A tyrosine sits midway along a strand of the target, the plant protein MIZU-KUSSEI 1, where both a strand and a helix of an 88-residue minibinder meet it. All structures and binding outcomes here are computed predictions, not measurements.

Target sequence: MITDHATIITLFGTRRGRITLAIQENPHSIPFFMIELPILSSTFYKEMSCDILRVALESETKTHKKKVMEEFVWAIYCNGRKVGYSIRRTQMSDDEVHVMQMLHGVSMGAGVLPPSPSDHHYHQQSRRDHRNDGGGDEKVEKDDGDQFTYLRARFERVVGSKDSEALYMINPDYSEGPELSIFFVRGSFK

Starting binder: DGSTIDIKIDQKYDKDGNVIEIDVDITYIDSNGDVFKFFAKAKDSPEEIKEIIKAIKPPIKKFLEEVGLDDEYEVSVDDDNNLTITKK

That tyrosine is the target's Tyr85. The binder's third strand pairs with it and with Val83 through backbone hydrogen bonds, while the binder's first helix lies over the target's Glu60, Phe72 and Val73. Each variant makes one change to the parent sequence, the best binder so far.

## Variant 1: Glu66→Ser

What happens when Glu66, on the binder's helix, shrinks to serine?

Result: Predicted affinity decreases sharply. The glutamate forms a salt bridge with the target's Lys82, and both hydrogen-bonds to and packs against Tyr85. Serine is uncharged and probably too short to do these jobs, and no reliable bound arrangement emerges.

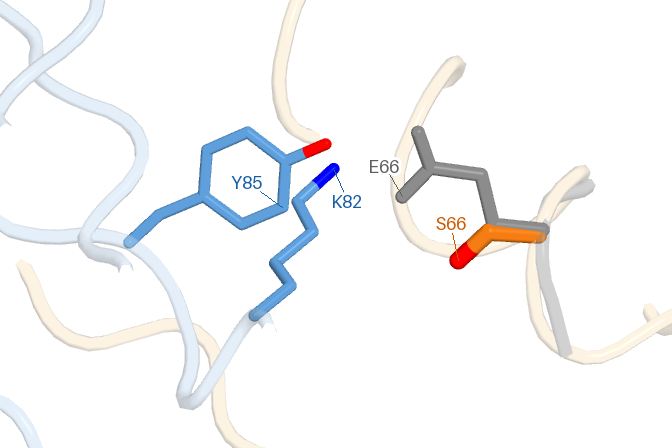
Glu66→Ser near the target's Lys82 and Tyr85, with the old side chain gray, the new one orange and target residues blue. These views use one predicted model apiece and draw its polar contacts as dashes; the text counts only contacts that most of the models share.

## Variant 2: Lys62→Arg

Can arginine stand in for the helix's Lys62?

Result: There is a large decrease in predicted affinity. Arginine keeps the salt bridge to the target's Glu60 but stops packing against it, and touches Phe189 instead. The binder's Phe36 also loses contact with the target's Lys82, Val83 and Gly84, suggesting that the bulkier group disturbs the neighbouring strand.

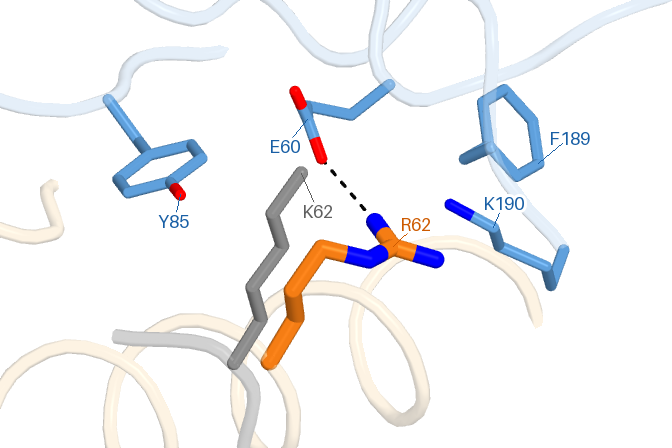
Lys62→Arg with the target's Glu60, Tyr85, Phe189 and Lys190.

## Variant 3: Glu66→Lys

What does reversing the charge at binder position 66 do?

Result: Predicted affinity decreases steeply, and the binder cannot be placed with confidence. A positive side chain replaces the acidic partner of the target's Lys82, probably turning attraction into repulsion.

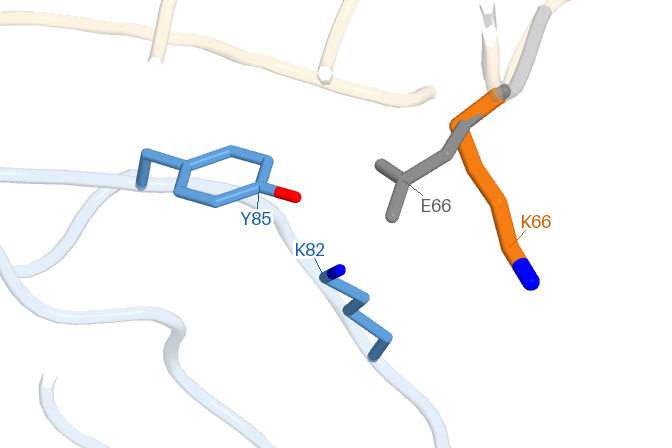
Glu66→Lys, laid onto the parent's pose, with the target's Lys82 and Tyr85.

## Variant 4: Phe39→Asn

How does a small polar residue fare in place of Phe39, on the binder's third strand?

Result: Predicted affinity is about unchanged, so the parent sequence stays. Asparagine gives up the ring's packing on the target's Arg18 and Pro38, but keeps the backbone bond to Tyr85, adds one to Ile87 and rests against Ser86. The binder's Lys37 now packs on Arg18. These gains may offset the loss.

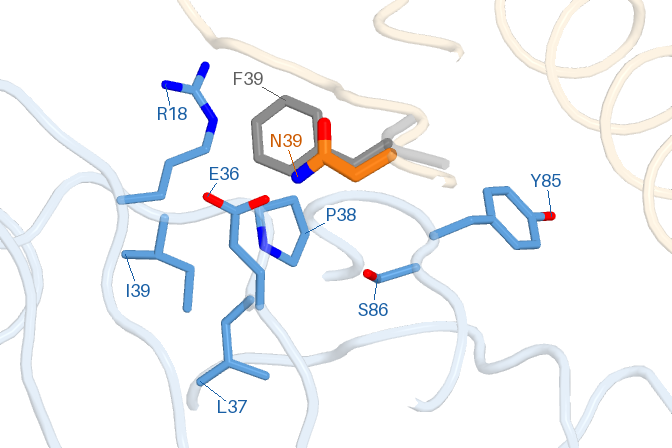
Phe39→Asn with the target's Arg18, Glu36, Pro38, Tyr85 and Ser86.

## Variant 5: Pro59→Met

Does the helix's Pro59 accept a flexible, hydrophobic methionine?

Result: A large decrease in predicted affinity follows, with no dependable pose. Proline packs against the target's Val73. A longer side chain may not fit there, or the helix may rely on proline's constrained backbone.

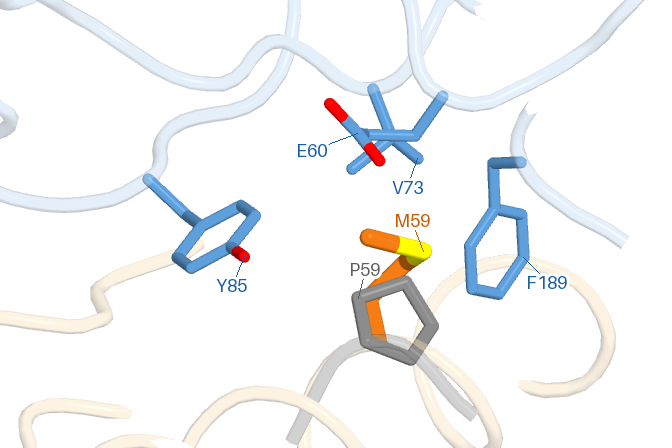
Pro59→Met with the target's Glu60, Val73, Tyr85 and Phe189.

## Variant 6: Ile52→Lys

What if the helix's hydrophobic Ile52 becomes lysine?

Result: Predicted affinity increases, and Lys52 joins the parent sequence. Like isoleucine, lysine packs on the target's Phe72, but it also hydrogen-bonds to Thr90, and the binder's Ile56 now reaches Phe72. Lysine plausibly suits this spot because its carbon chain can lie on a ring while its tip finds a polar partner.

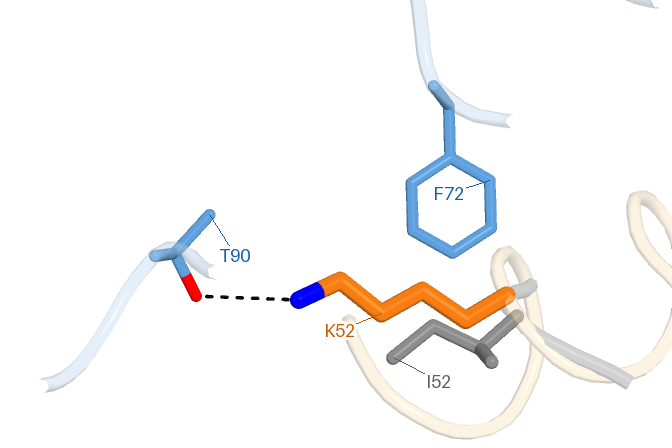
Ile52→Lys with the target's Phe72 and Thr90.

## Variant 7: Phe63→Ile

Is isoleucine a substitute for the helix's Phe63?

Result: Predicted affinity decreases greatly. Isoleucine still touches the target's Tyr85, as phenylalanine does, but the binder's Glu66 no longer packs on that tyrosine and Ile56 leaves Phe72. The broad ring may help seat the whole helix.

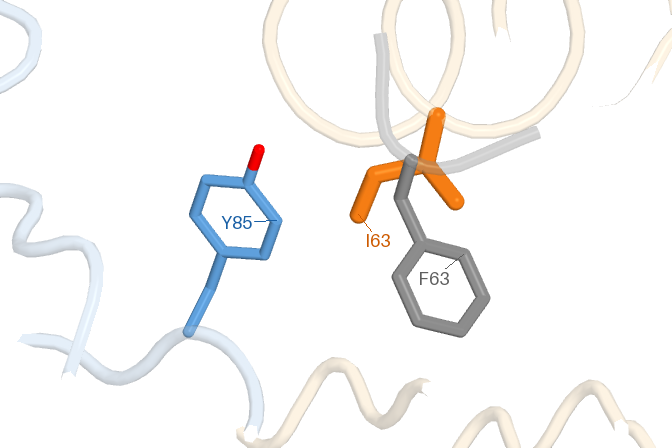
Phe63→Ile with the target's Tyr85.

## Variant 8: Lys41→Val

What follows when Lys41, on the third strand, becomes valine?

Result: The decrease in predicted affinity is large, and the placement becomes uncertain. Lysine only grazes the target's Ile87 and Arg89, so its contacts do not explain the loss.

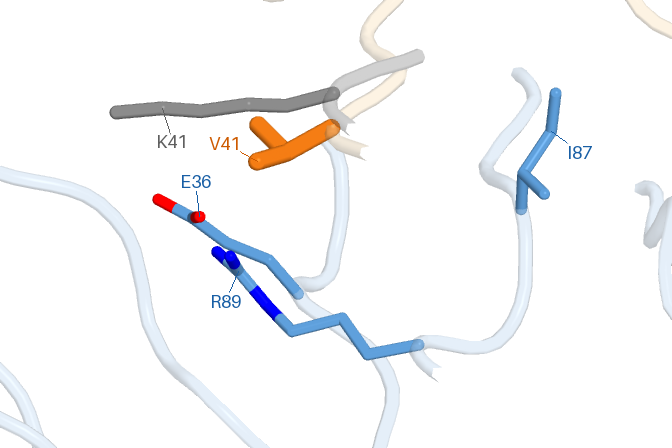
Lys41→Val with the target's Glu36, Ile87 and Arg89.

## Variant 9: Phe38→Ile

Can the same strand trade Phe38 for isoleucine?

Result: Predicted affinity decreases sharply, and no convincing complex is modelled. Phenylalanine packs on the target's Tyr85. Isoleucine suits strands well, but probably cannot supply the reach and flat surface of a ring.

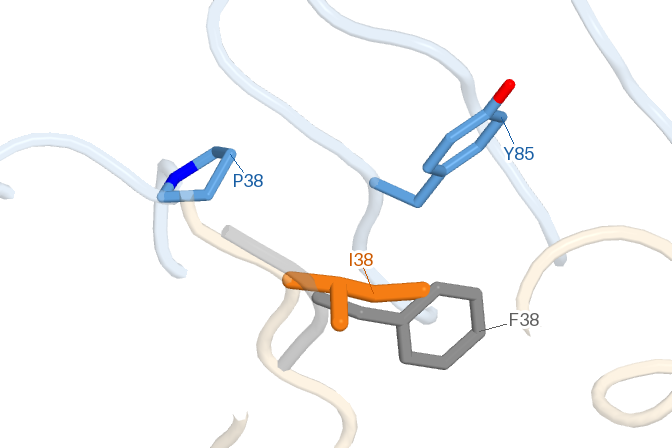
Phe38→Ile with the target's Pro38 and Tyr85.

## Variant 10: Lys52→Val

How does valine compare with lysine at binder position 52?

Result: Predicted affinity decreases. Valine still packs on the target's Phe72 but cannot hydrogen-bond to Thr90. The binder's Asp44 loses its own bond to Thr90, and Ile56 loses Phe72. With both isoleucine and valine trailing lysine, length and a polar tip appear useful here.

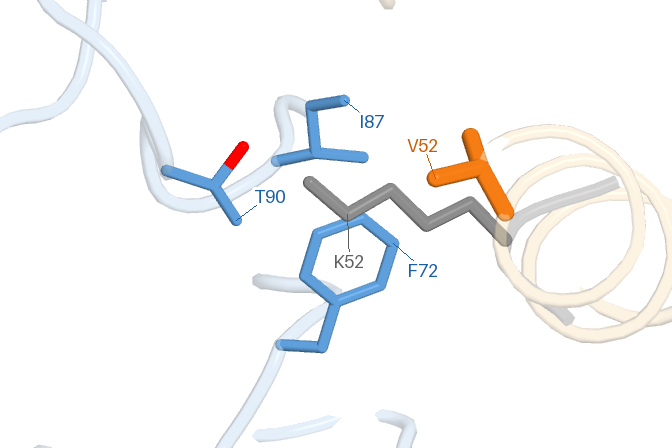
Lys52→Val with the target's Phe72, Ile87 and Thr90.

## Variant 11: Pro59→Arg

What about a long, charged side chain at binder position 59?

Result: Predicted affinity decreases steeply, leaving no trustworthy pose. Although the target's acidic Glu60 is nearby, arginine seems a poor replacement for proline's compact contact with Val73.

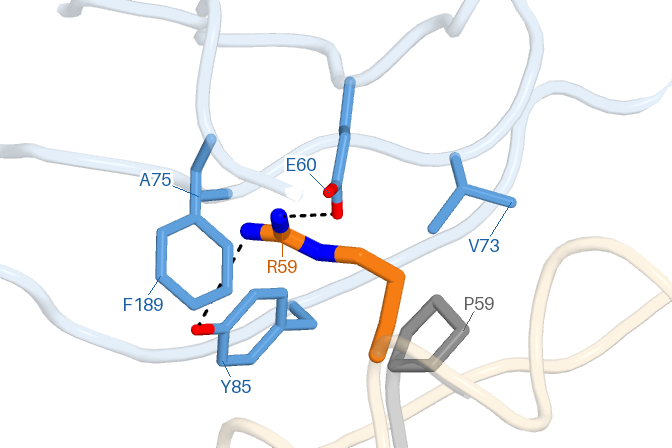
Pro59→Arg with the target's Glu60, Val73, Ala75, Tyr85 and Phe189.

## Variant 12: Ala55→Ile

What does enlarging the helix's Ala55 to isoleucine do?

Result: It brings a large decrease in predicted affinity. Both residues pack on the target's Phe72, but with isoleucine the neighbouring binder residue Ile56 loses that ring. The extra bulk may hold the helix away.

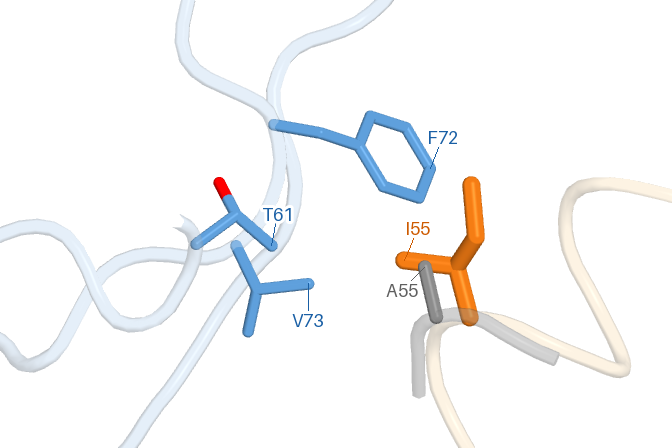
Ala55→Ile with the target's Thr61, Phe72 and Val73.

## Variant 13: Pro59→Gln

Does neutral, polar glutamine suit binder position 59?

Result: Predicted affinity decreases greatly, and the binder's placement is unreliable. Hydrophobic, charged and polar replacements now share an outcome, which points to proline's compact shape against the target's Val73, or to its effect on the backbone.

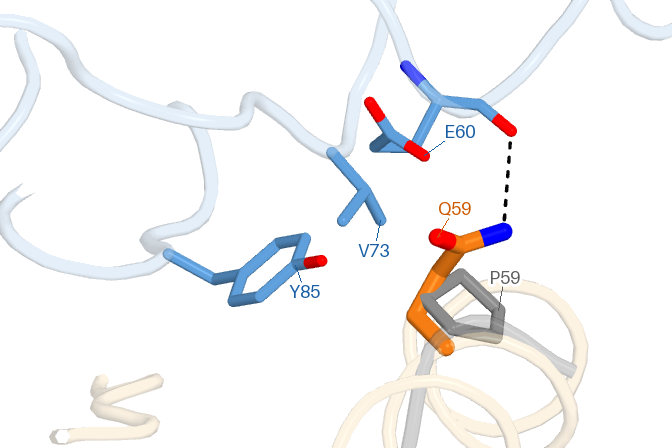
Pro59→Gln with the target's Glu60, Val73 and Tyr85.

## Variant 14: Glu66→Arg

How does arginine, a versatile hydrogen-bond donor, do at binder position 66?

Result: A sharp decrease in predicted affinity comes with no credible pose. Arginine cannot form a salt bridge with the target's Lys82. Since neutral serine also fares badly, the missing glutamate probably matters beyond any repulsion.

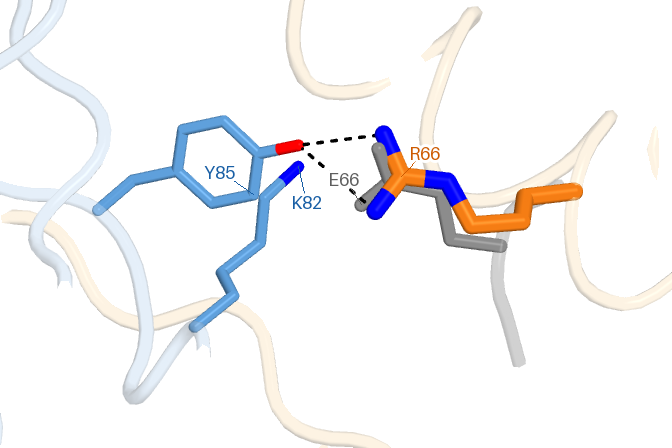
Glu66→Arg with the target's Lys82 and Tyr85.

## Variant 15: Lys41→Phe

What if binder position 41 carries an aromatic ring?

Result: Predicted affinity decreases steeply, and no pose is confident. Lysine's faint contacts with the target's Ile87 and Arg89 again offer no explanation. Both replacements are hydrophobic, so its charge or polarity may matter.

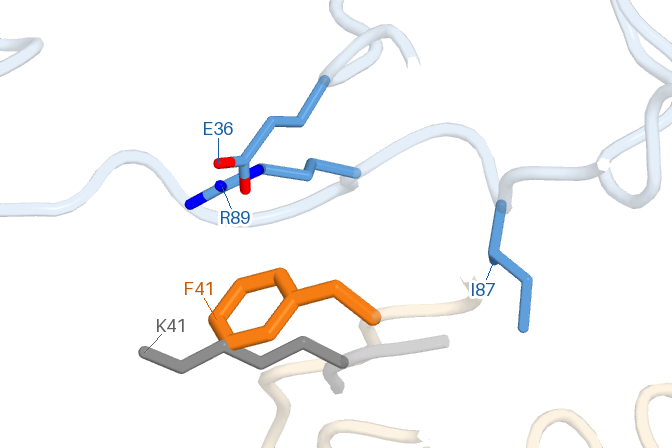
Lys41→Phe with the target's Glu36, Ile87 and Arg89.

## Variant 16: Phe39→Ile

How does isoleucine fare at position 39 of the binder's strand?

Result: There is an increase in predicted affinity, and this change is carried forward. Isoleucine keeps the backbone bond to the target's Tyr85 and the packing on Arg18 and Pro38, while exchanging Leu37 for Glu36 and Ser86. The binder's Pro59 also gains contact with Glu60. A branched, strand-favoring residue may combine phenylalanine's packing with the approach to Ser86 seen for asparagine.

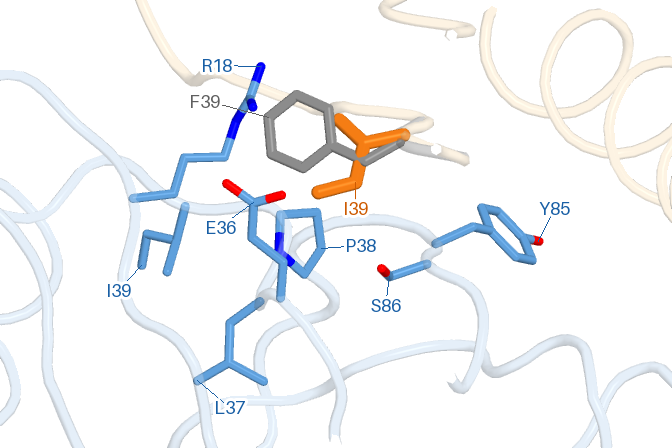
Phe39→Ile with the target's Arg18, Glu36, Leu37, Pro38, Tyr85 and Ser86.

## Variant 17: Phe63→Asp

What happens with an acid in place of the helix's Phe63?

Result: Predicted affinity decreases greatly, with no well-defined complex. Aspartate removes the ring that packs on the target's Tyr85 and probably puts a charge in nonpolar surroundings.

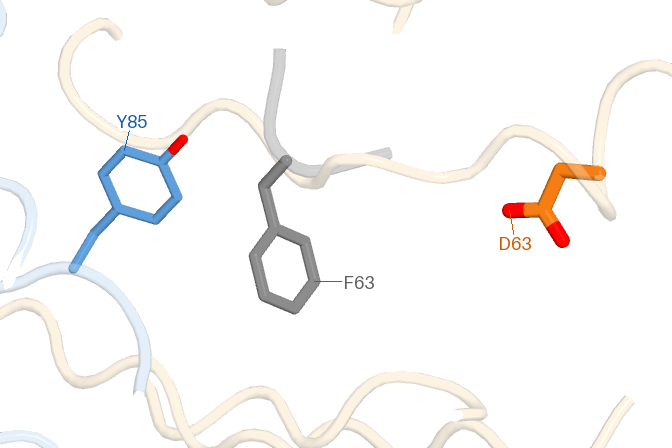
Phe63→Asp, laid onto the parent's pose, with the target's Tyr85.

## Variant 18: Lys37→Arg

Can arginine stand in for Lys37 on the third strand?

Result: Predicted affinity holds about level, and the parent sequence keeps lysine. Either residue packs on the target's Pro38 and sits near the like-charged Arg18. Both make backbone bonds to Val83 and Tyr85, which may explain the tolerance.

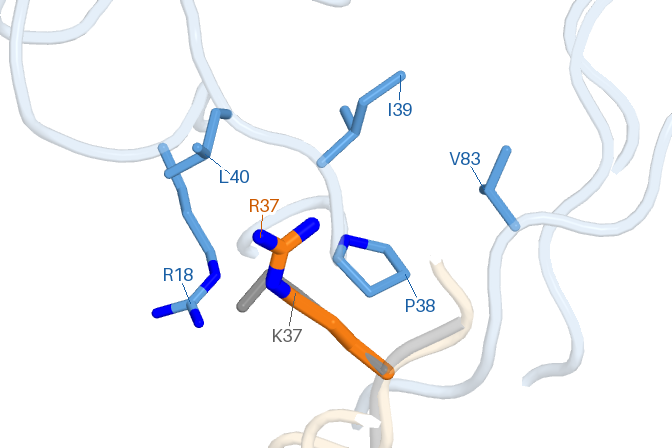
Lys37→Arg with the target's Arg18, Pro38, Leu40 and Val83.

## What the target wants

The best design is variant 16, carrying Ile52→Lys and Phe39→Ile. Its predicted affinity is far above that of the start, and its interface is modelled with confidence.

Final binder: DGSTIDIKIDQKYDKDGNVIEIDVDITYIDSNGDVFKFIAKAKDSPEEIKEKIKAIKPPIKKFLEEVGLDDEYEVSVDDDNNLTITKK

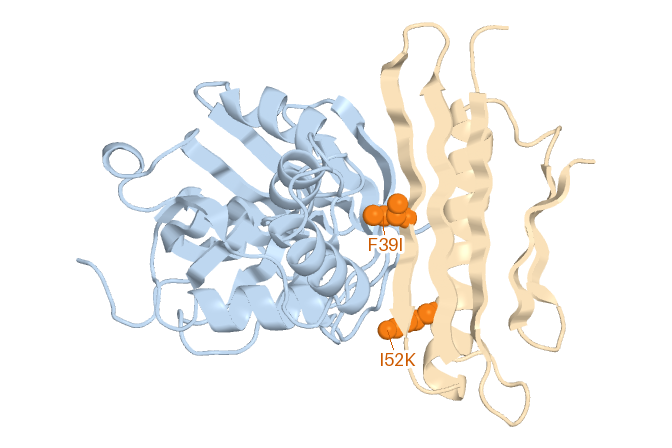
The final complex, with the target pale blue, the binder pale orange and the changed side chains as orange spheres.

The predictions favor a binder strand paired with the target's Val83 and Tyr85, with the binder's Phe38 and Phe63 against the tyrosine. Phe36 packs there too, though it is never varied. Along that strand, isoleucine does best of those tried at 39, and lysine or arginine serves at 37.

On the helix, they favor glutamate at 66 for the target's Lys82 and Tyr85, lysine at 62 for Glu60, and proline at 59 for Val73. Against the target's Phe72, they favor a small alanine at 55 beside Ile56, and lysine at 52, although its bond to Thr90 is absent from the final model.

They weigh against removing the rings at binder positions 38 and 63 or the acid at 66, adding bulk at 55, 59 or 62, and putting a hydrophobic residue at 41.